Designing an antibody Fv against a rosid serine/threonine protein kinase

The site poses a problem of mixed chemistry. A helix presents aromatic and aliphatic side chains between acidic ones, and the loops beside it offer leucines, prolines and exposed backbone. A binder has to cover the nonpolar surface while finding partners for the polar groups it takes away from water. The target is a non-specific serine/threonine protein kinase from rosids, possibly just one domain of it. All the structures here are computational predictions, and each outcome is calculated from the modelled interface rather than measured.

Target sequence: MSNGSLGDWLQSSNYVLNIFQRLNIMIDVASALEYLHFDHLPPIIHCDLKPSNVLLDENMVAHLSDFGIAKLLSGEDESTMRTKTLATLGYMAPEYGIEGEVSTKSDVYSYGIMLMETFIKKKPTDEIFVGELSLKRWVNDLLPTSLVEVVDKTLLSGEEKHSAAKEQSSNNITTDQQ

Starting Fv: VH: QVQLQQSRAELARPGASVKMSCKASGYTSKYYDAQWVKQRPGQALEWIGYIIPSFGLSKNNQKFKDKATLTADKSSSTAYMQLSSLTSDDSAVYYCARKYRGIFYWGQGTTLTVSS VL: DIVLTQSPAILSVTPGDSVSLSCRASQSVGNYFHWYQQRSHESPRLLITYATTLISGIPSRFSGNGSGTDFTLNINSVETEDFGMYFCQQAYTYPVTFGGGTKLEIK

Computed backbone of the complex, before any changes:
Amino acid sequence: MSNGSLGDWLQSSNYVLNIFQRLNIMIDVASALEYLHFDHLPPIIHCDLKPSNVLLDENMVAHLSDFGIAKLLSGEDESTMRTKTLATLGYMAPEYGIEGEVSTKSDVYSYGIMLMETFIKKKPTDEIFVGELSLKRWVNDLLPTSLVEVVDKTLLSGEEKHSAAKEQSSNNITTDQQ
Amino acid sequence: QVQLQQSRAELARPGASVKMSCKASGYTSKYYDAQWVKQRPGQALEWIGYIIPSFGLSKNNQKFKDKATLTADKSSSTAYMQLSSLTSDDSAVYYCARKYRGIFYWGQGTTLTVSS
Amino acid sequence: DIVLTQSPAILSVTPGDSVSLSCRASQSVGNYFHWYQQRSHESPRLLITYATTLISGIPSRFSGNGSGTDFTLNINSVETEDFGMYFCQQAYTYPVTFGGGTKLEIK
């Protein structure tokens, strides 16, 4: 894809995604998951959702990539569902990483983490998240008192605000797809 | 409105190969798949496999692994199925199908007759 | 492979009758189970998805129930347009499989 990955843009100090670009990118990813989970029979689970697997074309339309560990919900891969397959640290649902089980919820979890990163511009593996501090915990701890400190300040200075605190159940229609 | 238009009926001799097409139109999604199903007269439907060009994914029923080859042309929204080494057992109606926003759409079917 | 066994093979009824078509799976398929109608010389038509969910545009006289291994399609007050073949399908695992069909015919 001509514009690299979402990961490239989130890590770059030279490029800034405005709120509409971020919303549209995440809507594109949600549309791909909706297709894989609900429009294909049987459902397909991506298993490795992260910003580097979201590629941007010349129009900044997002395309989901890297199906190297994608699995069927209950297909022939079920005999290997318990096989240790390492998804990327920080995005992997707890049940997938600990037990090796897959479901559409595994992708929804990874999507949620990626959603928070896209609007907060912090990776789940950033050095600020050491010890028992995680991206999810950091957002939760700051929510009641310091929303401005959590939201990527470039969004606030552009007056194109989006509440990062809405990643629980209400962001667009993505959470309802589980 | 979503439509799946399949290629016309085919008449073939034993041992030949045929290639059928299924063109999708009338929808706004950039994602499509094609699932293929075989139906011999008076018999149950048999799932052949699927292809999803946008994700580079495909899967064949093991029964058809050496019989059917699934391909697609993403730019024309057309899926193809090639059947090789034809025998009289391959005479059937072949359907393409896809699910879009909760609704399963079927093509009109392509009848293949294999006769000596 | 998951075998779907439909019964009866043929069901002869008069318009206005209510009928139930059975499909049994050789192992649990949860609710990844679907019902199709196929009239003579037509493509299959999806009636019920996920065992119980009626497809938009399908008359409310059709309903489905069951889960796991035992599923039923109900047609309340059969109409003349309902005669034809009915197939069940599981999409729980590959290969996707279909039942042998029940022919609903006019007595």

Heavy- and light-chain residues carry the prefixes H: and L:, and target residues have none. Numbering runs sequentially along each chain, without an antibody numbering scheme.

In the starting model, CDR-H1 and CDR-H2 meet the helix around Ala32, Tyr35 and Leu36, along with nearby His40, Leu64 and Phe67. CDR-H3 reaches Asp39 and Leu41, while the light chain lies against Pro42, Pro43 and the loop from Leu72 to Ser74. This design is the first lead, and each trial is built on the current lead and compared with it.

Trial 1. L:Tyr94→Thr, in CDR-L3, ranks about level with the starting design. The tyrosine hydrogen-bonds to His40 and rests against Pro42 and Leu72. Threonine gives up the hydrogen bond but keeps the nonpolar contacts, and H:Lys59 now also meets Leu72. A small side chain with a methyl group seems able to cover this patch, and the bond to His40 looks dispensable here. With nothing gained, the tyrosine stays.

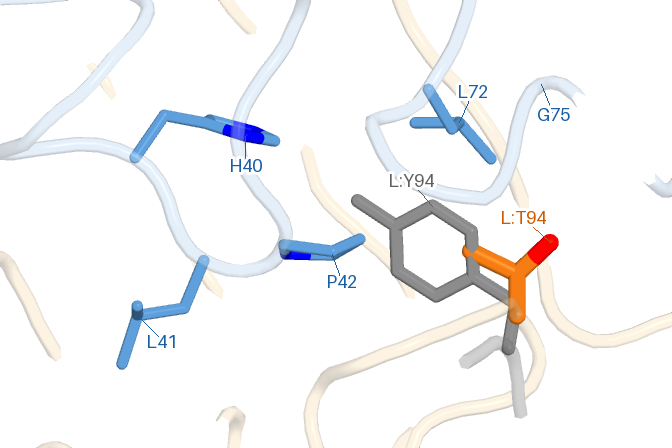
L:Tyr94→Thr near His40, Pro42 and Leu72, with the old side chain in gray, the new one in orange and the target's residues in blue. Each close-up shows one of several predicted models, with close polar atoms joined by dashes; the discussion ignores those that don't recur across predictions.

Trial 2. H:Tyr32→Pro, in CDR-H1, is predicted to bind more tightly. The tyrosine only grazes Tyr35, and the proline has no consistent contact with the target. The differences lie elsewhere: H:Tyr50 hydrogen-bonds to Glu78, H:Lys59 bonds to that residue's backbone, and L:Tyr92 meets Leu73, while H:Lys99 loses touch with Leu41. Proline restricts the backbone and may help set the shape of the loop, though the contacts do not establish this. The variant becomes the current lead.

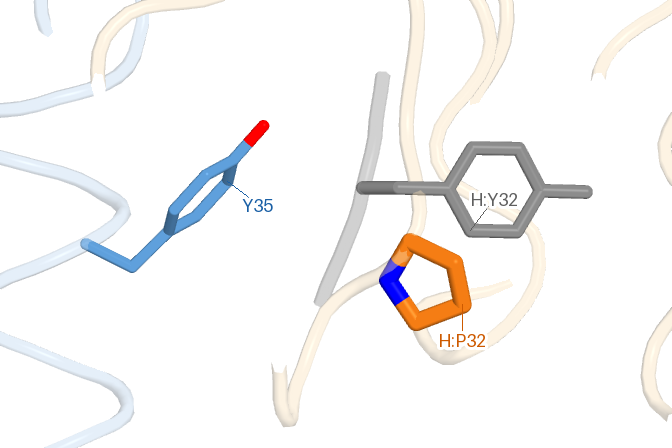
H:Tyr32→Pro, shown with the target's Tyr35.

Trial 3. H:Ser58→Glu, in CDR-H2, ranks lower. The serine sits at the margin of the interface, just brushing Glu78, and the glutamate finds no lasting partner. H:Tyr50 loses its bond to Glu78, and H:Tyr31 loses Ser31 and its bond to the Ala32 backbone. New contacts with Ile44 and a backbone bond from H:Tyr31 to Tyr35 evidently do not compensate. Repulsion from the acidic loop around Glu78 is a plausible cause, and the serine is retained.

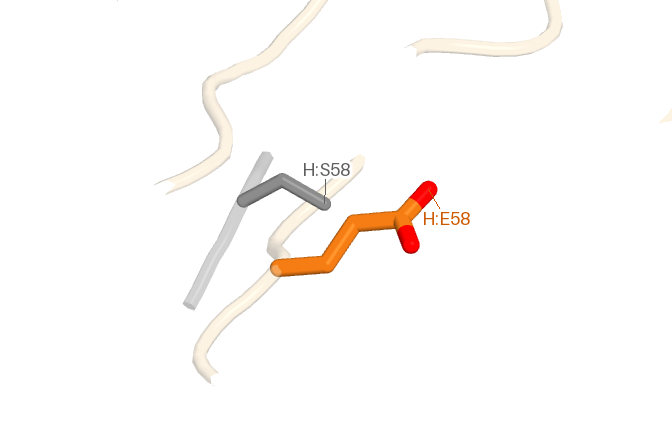
H:Ser58→Glu, with no target residue near enough to be drawn.

Trial 4. With H:Tyr100→Arg, in CDR-H3, predicted binding is tighter. The tyrosine has no regular partner on the target, whereas the arginine comes just within reach of Asp39, and the backbone of neighbouring H:Arg101 gains a hydrogen bond to that aspartate. No salt bridge appears, so the benefit may come from general attraction to the acidic end of the helix or from a better-placed loop. The arginine is carried forward.

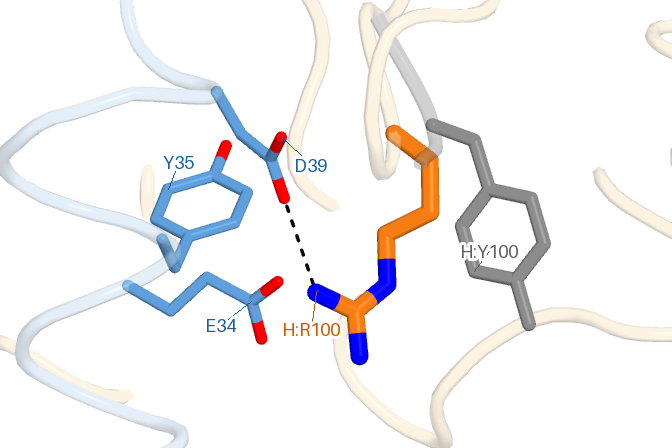
H:Tyr100→Arg beside Glu34, Tyr35 and Asp39.

Trial 5. L:Ala91→Val, in CDR-L3, leaves the ranking essentially unchanged. Both side chains touch Leu41, and the larger one appears to fit. L:Val96 picks up Pro42, but L:Tyr92 lets go of Leu73 and L:Tyr94 of Glu76. This looks like an even exchange, and the current lead keeps its alanine.

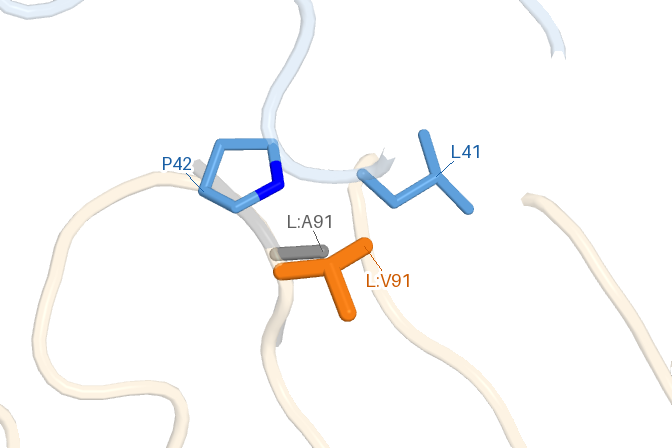
L:Ala91→Val next to Leu41 and Pro42.

Trial 6. H:Asp33→Asn, in CDR-H1, ranks far lower. The aspartate lies against Tyr35 and hydrogen-bonds to it; with asparagine, the Fv can no longer be placed on the target with confidence. The two side chains are almost the same size, but the amide removes the charge and turns an accepting oxygen into a donor group. That suggests the carboxylate itself matters, although there is no reliable complex in which to check. The aspartate stays.

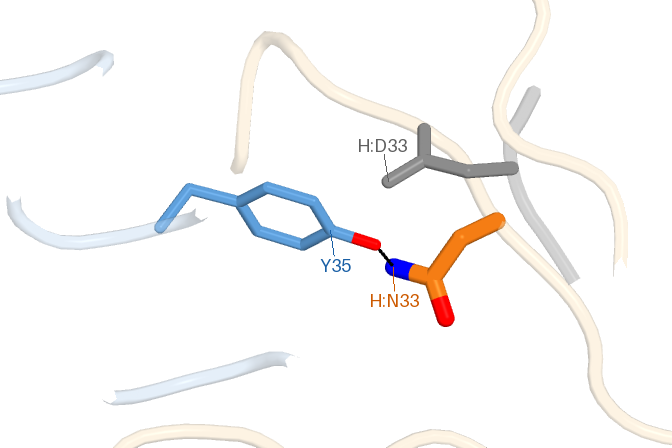
H:Asp33→Asn, drawn with the target's Tyr35.

Trial 7. L:Tyr94→Asn is predicted to bind more weakly. In the current lead, this CDR-L3 tyrosine spans Pro42, Leu72 and Glu76, while asparagine makes only glancing contact with Pro42. L:Thr93 loses its hydrogen bonds to Ser74 and Glu76, and H:Arg101 its bond to Asp39, though H:Tyr50 gains Ile44. Threonine, tolerated on the earlier background, still covered Pro42 and Leu72. The position therefore seems to need some nonpolar surface, which a short amide supplies poorly. The replacement is dropped.

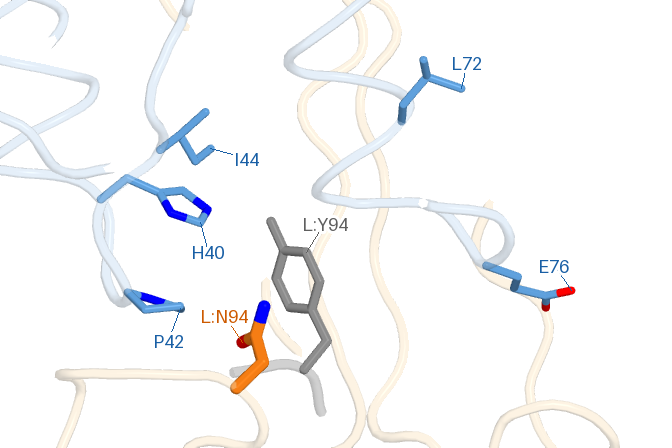
L:Tyr94→Asn among His40, Pro42, Leu72 and Glu76.

Trial 8. H:Tyr50→Asn, in CDR-H2, falls far below the current lead. The tyrosine ring lies against His40, and without it the prediction yields no dependable binding arrangement. Asparagine is shorter and much more polar, so it probably cannot provide the broad surface that the imidazole rests on. The tyrosine may also support the surrounding loops, and it is kept.

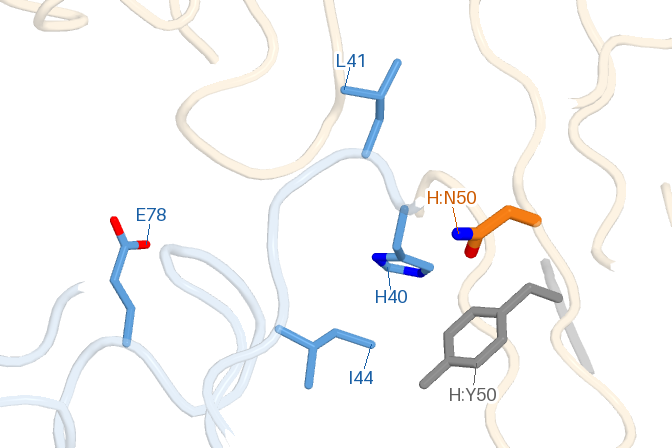
H:Tyr50→Asn with His40, Leu41, Ile44 and Glu78.

Trial 9. H:Ile52→Asn, also in CDR-H2, brings a large drop in rank. Isoleucine touches both Tyr35 and His40, setting a branched hydrocarbon against their rings. The asparagine variant has no trustworthy docked structure. A likely explanation is that an amide in this spot gives up its water without regaining equivalent hydrogen bonds. Isoleucine remains.

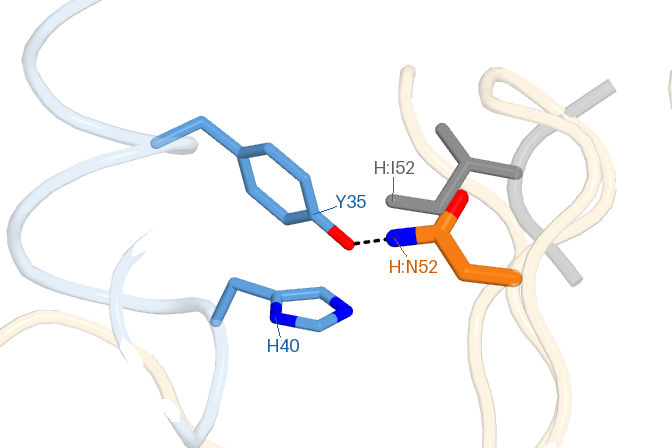
H:Ile52→Asn near Tyr35 and His40.

Trial 10. After H:Phe55→Glu, in CDR-H2, the design ranks much lower. The phenyl ring sits in a hydrophobic patch formed by Ala32, Tyr35, Leu36 and Phe67. With glutamate, the position of the Fv becomes uncertain. Burying a carboxylate among these residues would be costly, and leaving it in solvent would uncover the patch, so either arrangement could account for the result. The current lead is unchanged.

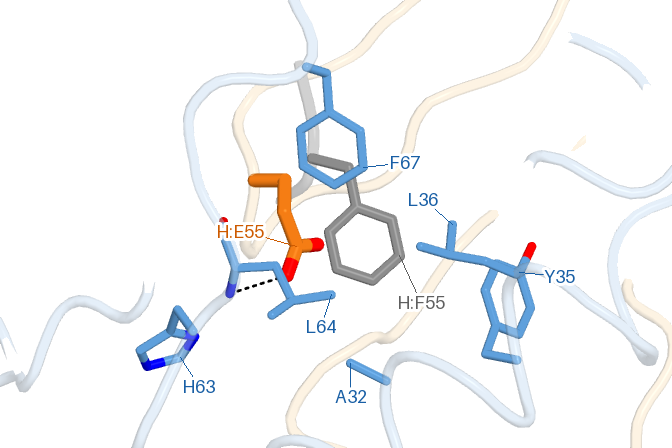
H:Phe55→Glu at the patch containing Ala32, Tyr35, Leu36, Leu64 and Phe67.

Trial 11. H:Lys59→Tyr, in CDR-H2, gives weaker predicted binding. The lysine hovers at the edge of Asp77 and Glu78, and the tyrosine instead makes a hydrogen bond to Glu76. H:Leu57 gains Ile44, but H:Phe104 parts from Leu41, and both L:Tyr32 and L:Tyr92 part from Leu73. A new hydrogen bond seems not to repay the lost packing and the removal of a positive charge beside an acidic loop. The lysine is retained.

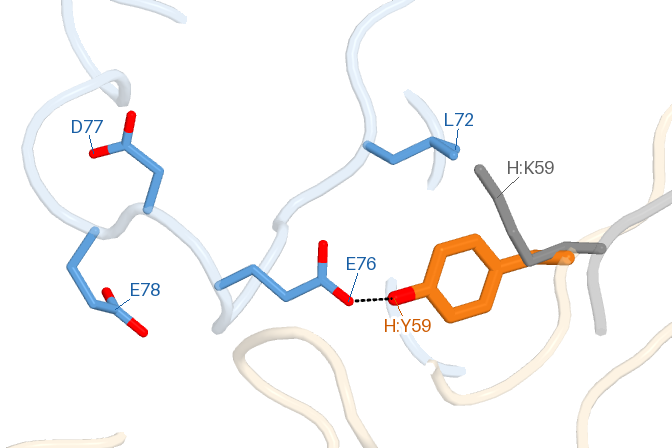
H:Lys59→Tyr beside Leu72, Glu76, Asp77 and Glu78.

Trial 12. H:Ser29→Leu in CDR-H1, H:Lys99→Leu and H:Phe104→Trp in CDR-H3, and L:Ala91→Val in CDR-L3 together rank higher. Position H:29 has no persistent target contact with either side chain. H:Lys99 touches Asp39 and Leu41, whereas the leucine touches Asp39 and His40. The tryptophan gives up the contact that H:Phe104 has with Leu41, while L:Val91 keeps the alanine's contact with that residue. Leu41 also exchanges L:His34 for L:Tyr32 and L:Tyr50, and H:Gly102 forms a backbone-to-backbone hydrogen bond with Phe38. L:Tyr92 loses Leu73 and L:Tyr94 loses Glu76. The interface appears to resettle around Leu41, but no single replacement can be credited, and the valine alone made no clear difference. All four enter the current lead.

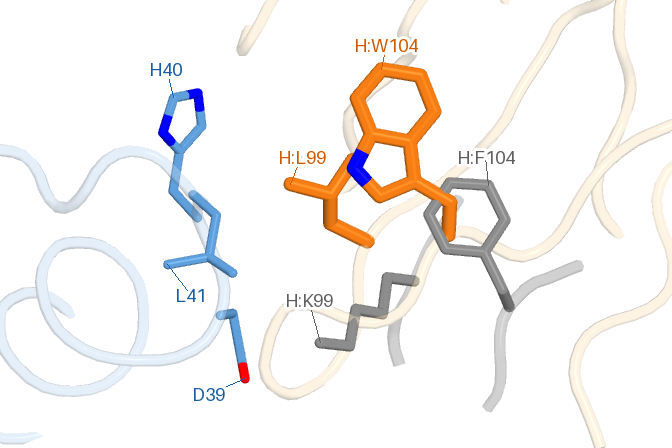
H:Lys99→Leu and H:Phe104→Trp near Asp39, His40 and Leu41, with the old binder superimposed on the new pose.

Trial 13. L:Tyr32→Arg, in CDR-L1, is expected to bind more tightly. The tyrosine lies against Leu41, Pro43 and Leu73. Arginine keeps the Leu41 contact and hydrogen-bonds to the backbone of Leu73, while the bond between H:Gly102 and Phe38 disappears. Its aliphatic stem can cover a leucine while its guanidinium donates to a backbone carbonyl, which may explain why it suits this boundary between polar and nonpolar surface. This design takes over as the current lead.

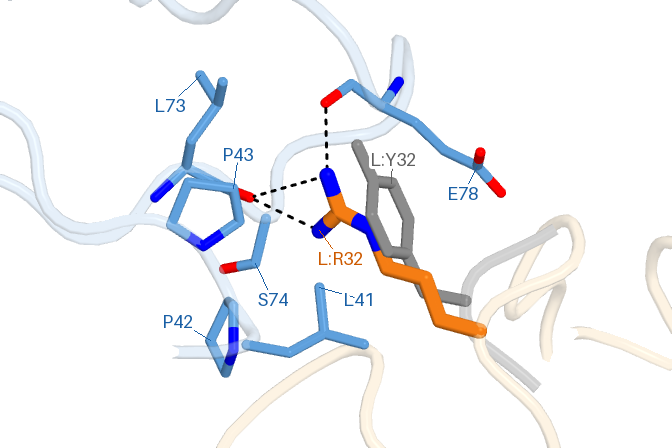
L:Tyr32→Arg with Leu41, Pro43, Leu73 and Glu78.

Trial 14. The combination of H:Ile52→Phe and H:Phe55→Leu in CDR-H2, L:Arg32→Ile in CDR-L1 and L:Tyr50→Arg in CDR-L2 ranks far lower. H:Phe52 keeps Tyr35 but loses His40, and H:Leu55 holds most of the hydrophobic patch but no longer reaches Ala32. L:Ile32 touches Leu41 and Glu78, without the bond to the Leu73 backbone. L:Arg50 preserves the tyrosine's contact with Leu41 and adds a salt bridge to Glu78. Elsewhere, H:Tyr31 loses its bond to Ala32, H:Tyr50 leaves His40 and L:Val91 leaves Leu41. The blame cannot be assigned to one replacement, but the salt bridge does not rescue what looks like a poorer overall fit. None is kept.

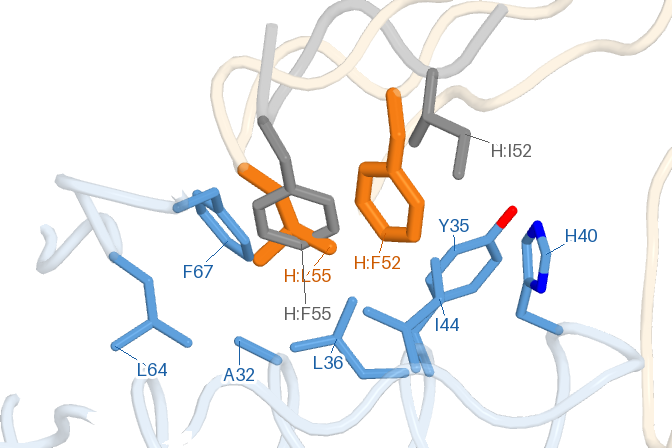
H:Phe55→Leu and H:Ile52→Phe against Ala32, Tyr35, Leu36, His40, Leu64 and Phe67.

Trial 15. H:Tyr31→Gln, in CDR-H1, is predicted to bind more weakly. The tyrosine lies along the helix over Ser31, Ala32 and Tyr35, and hydrogen-bonds to the Ala32 backbone. Glutamine retains only the Tyr35 contact, and H:Ile52 slips off His40. A flexible amide apparently cannot replace a flat ring that both covers the helix and positions a hydroxyl. The tyrosine stays.

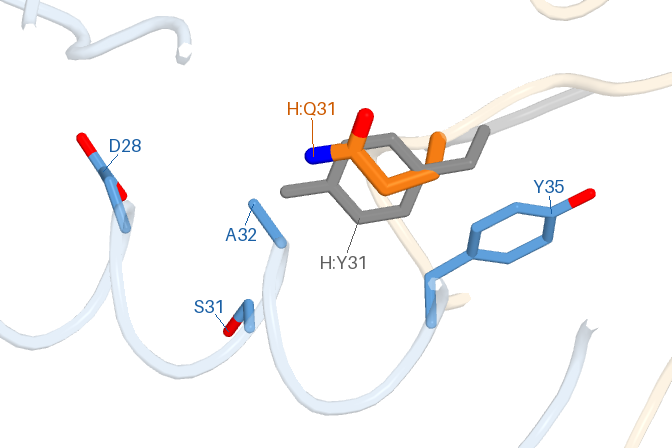
H:Tyr31→Gln alongside Asp28, Ser31, Ala32 and Tyr35.

The best design overall is the one from trial 13, which ranks far above the start and has a confidently predicted interface. It carries H:Ser29→Leu, H:Tyr32→Pro, H:Lys99→Leu, H:Tyr100→Arg, H:Phe104→Trp, L:Tyr32→Arg and L:Ala91→Val.

Final Fv: VH: QVQLQQSRAELARPGASVKMSCKASGYTLKYPDAQWVKQRPGQALEWIGYIIPSFGLSKNNQKFKDKATLTADKSSSTAYMQLSSLTSDDSAVYYCARLRRGIWYWGQGTTLTVSS VL: DIVLTQSPAILSVTPGDSVSLSCRASQSVGNRFHWYQQRSHESPRLLITYATTLISGIPSRFSGNGSGTDFTLNINSVETEDFGMYFCQQVYTYPVTFGGGTKLEIK

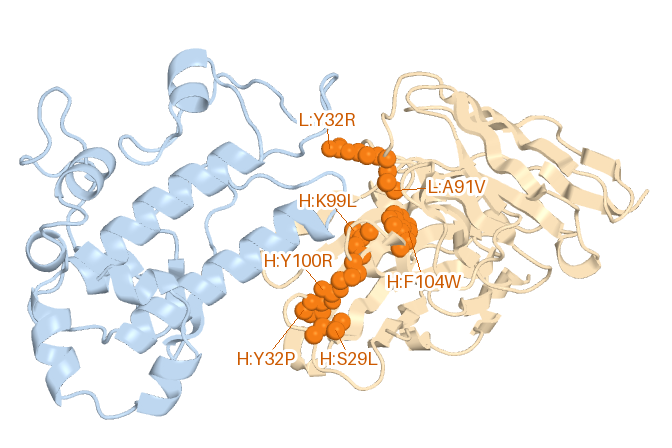
The whole final complex, with the target in pale blue, the binder in pale orange and the side chains that differ from the start as orange spheres.

The predictions favor a closely fitted heavy-chain core around Tyr35 and His40. That means a tyrosine along the helix at H:31, a carboxylate for Tyr35 at H:33, an aromatic ring against His40 at H:50, a branched hydrocarbon at H:52, and a phenyl ring at H:55 for the patch of Ala32, Leu36, Leu64 and Phe67. On the light-chain side, they favor nonpolar cover for Leu41 from L:32, L:50 and L:91, with arginine at L:32 also reaching the Leu73 backbone. At L:94, tyrosine or threonine can cover Pro42 and Leu72.

Around this core, the models prefer proline at H:32 and positive side chains near the acidic patches, with arginine at H:100 and lysine at H:59. They disfavor amides in place of the core residues or L:Tyr94, glutamate at H:55 or H:58, and a new hydrogen bond or salt bridge that comes at the expense of existing packing.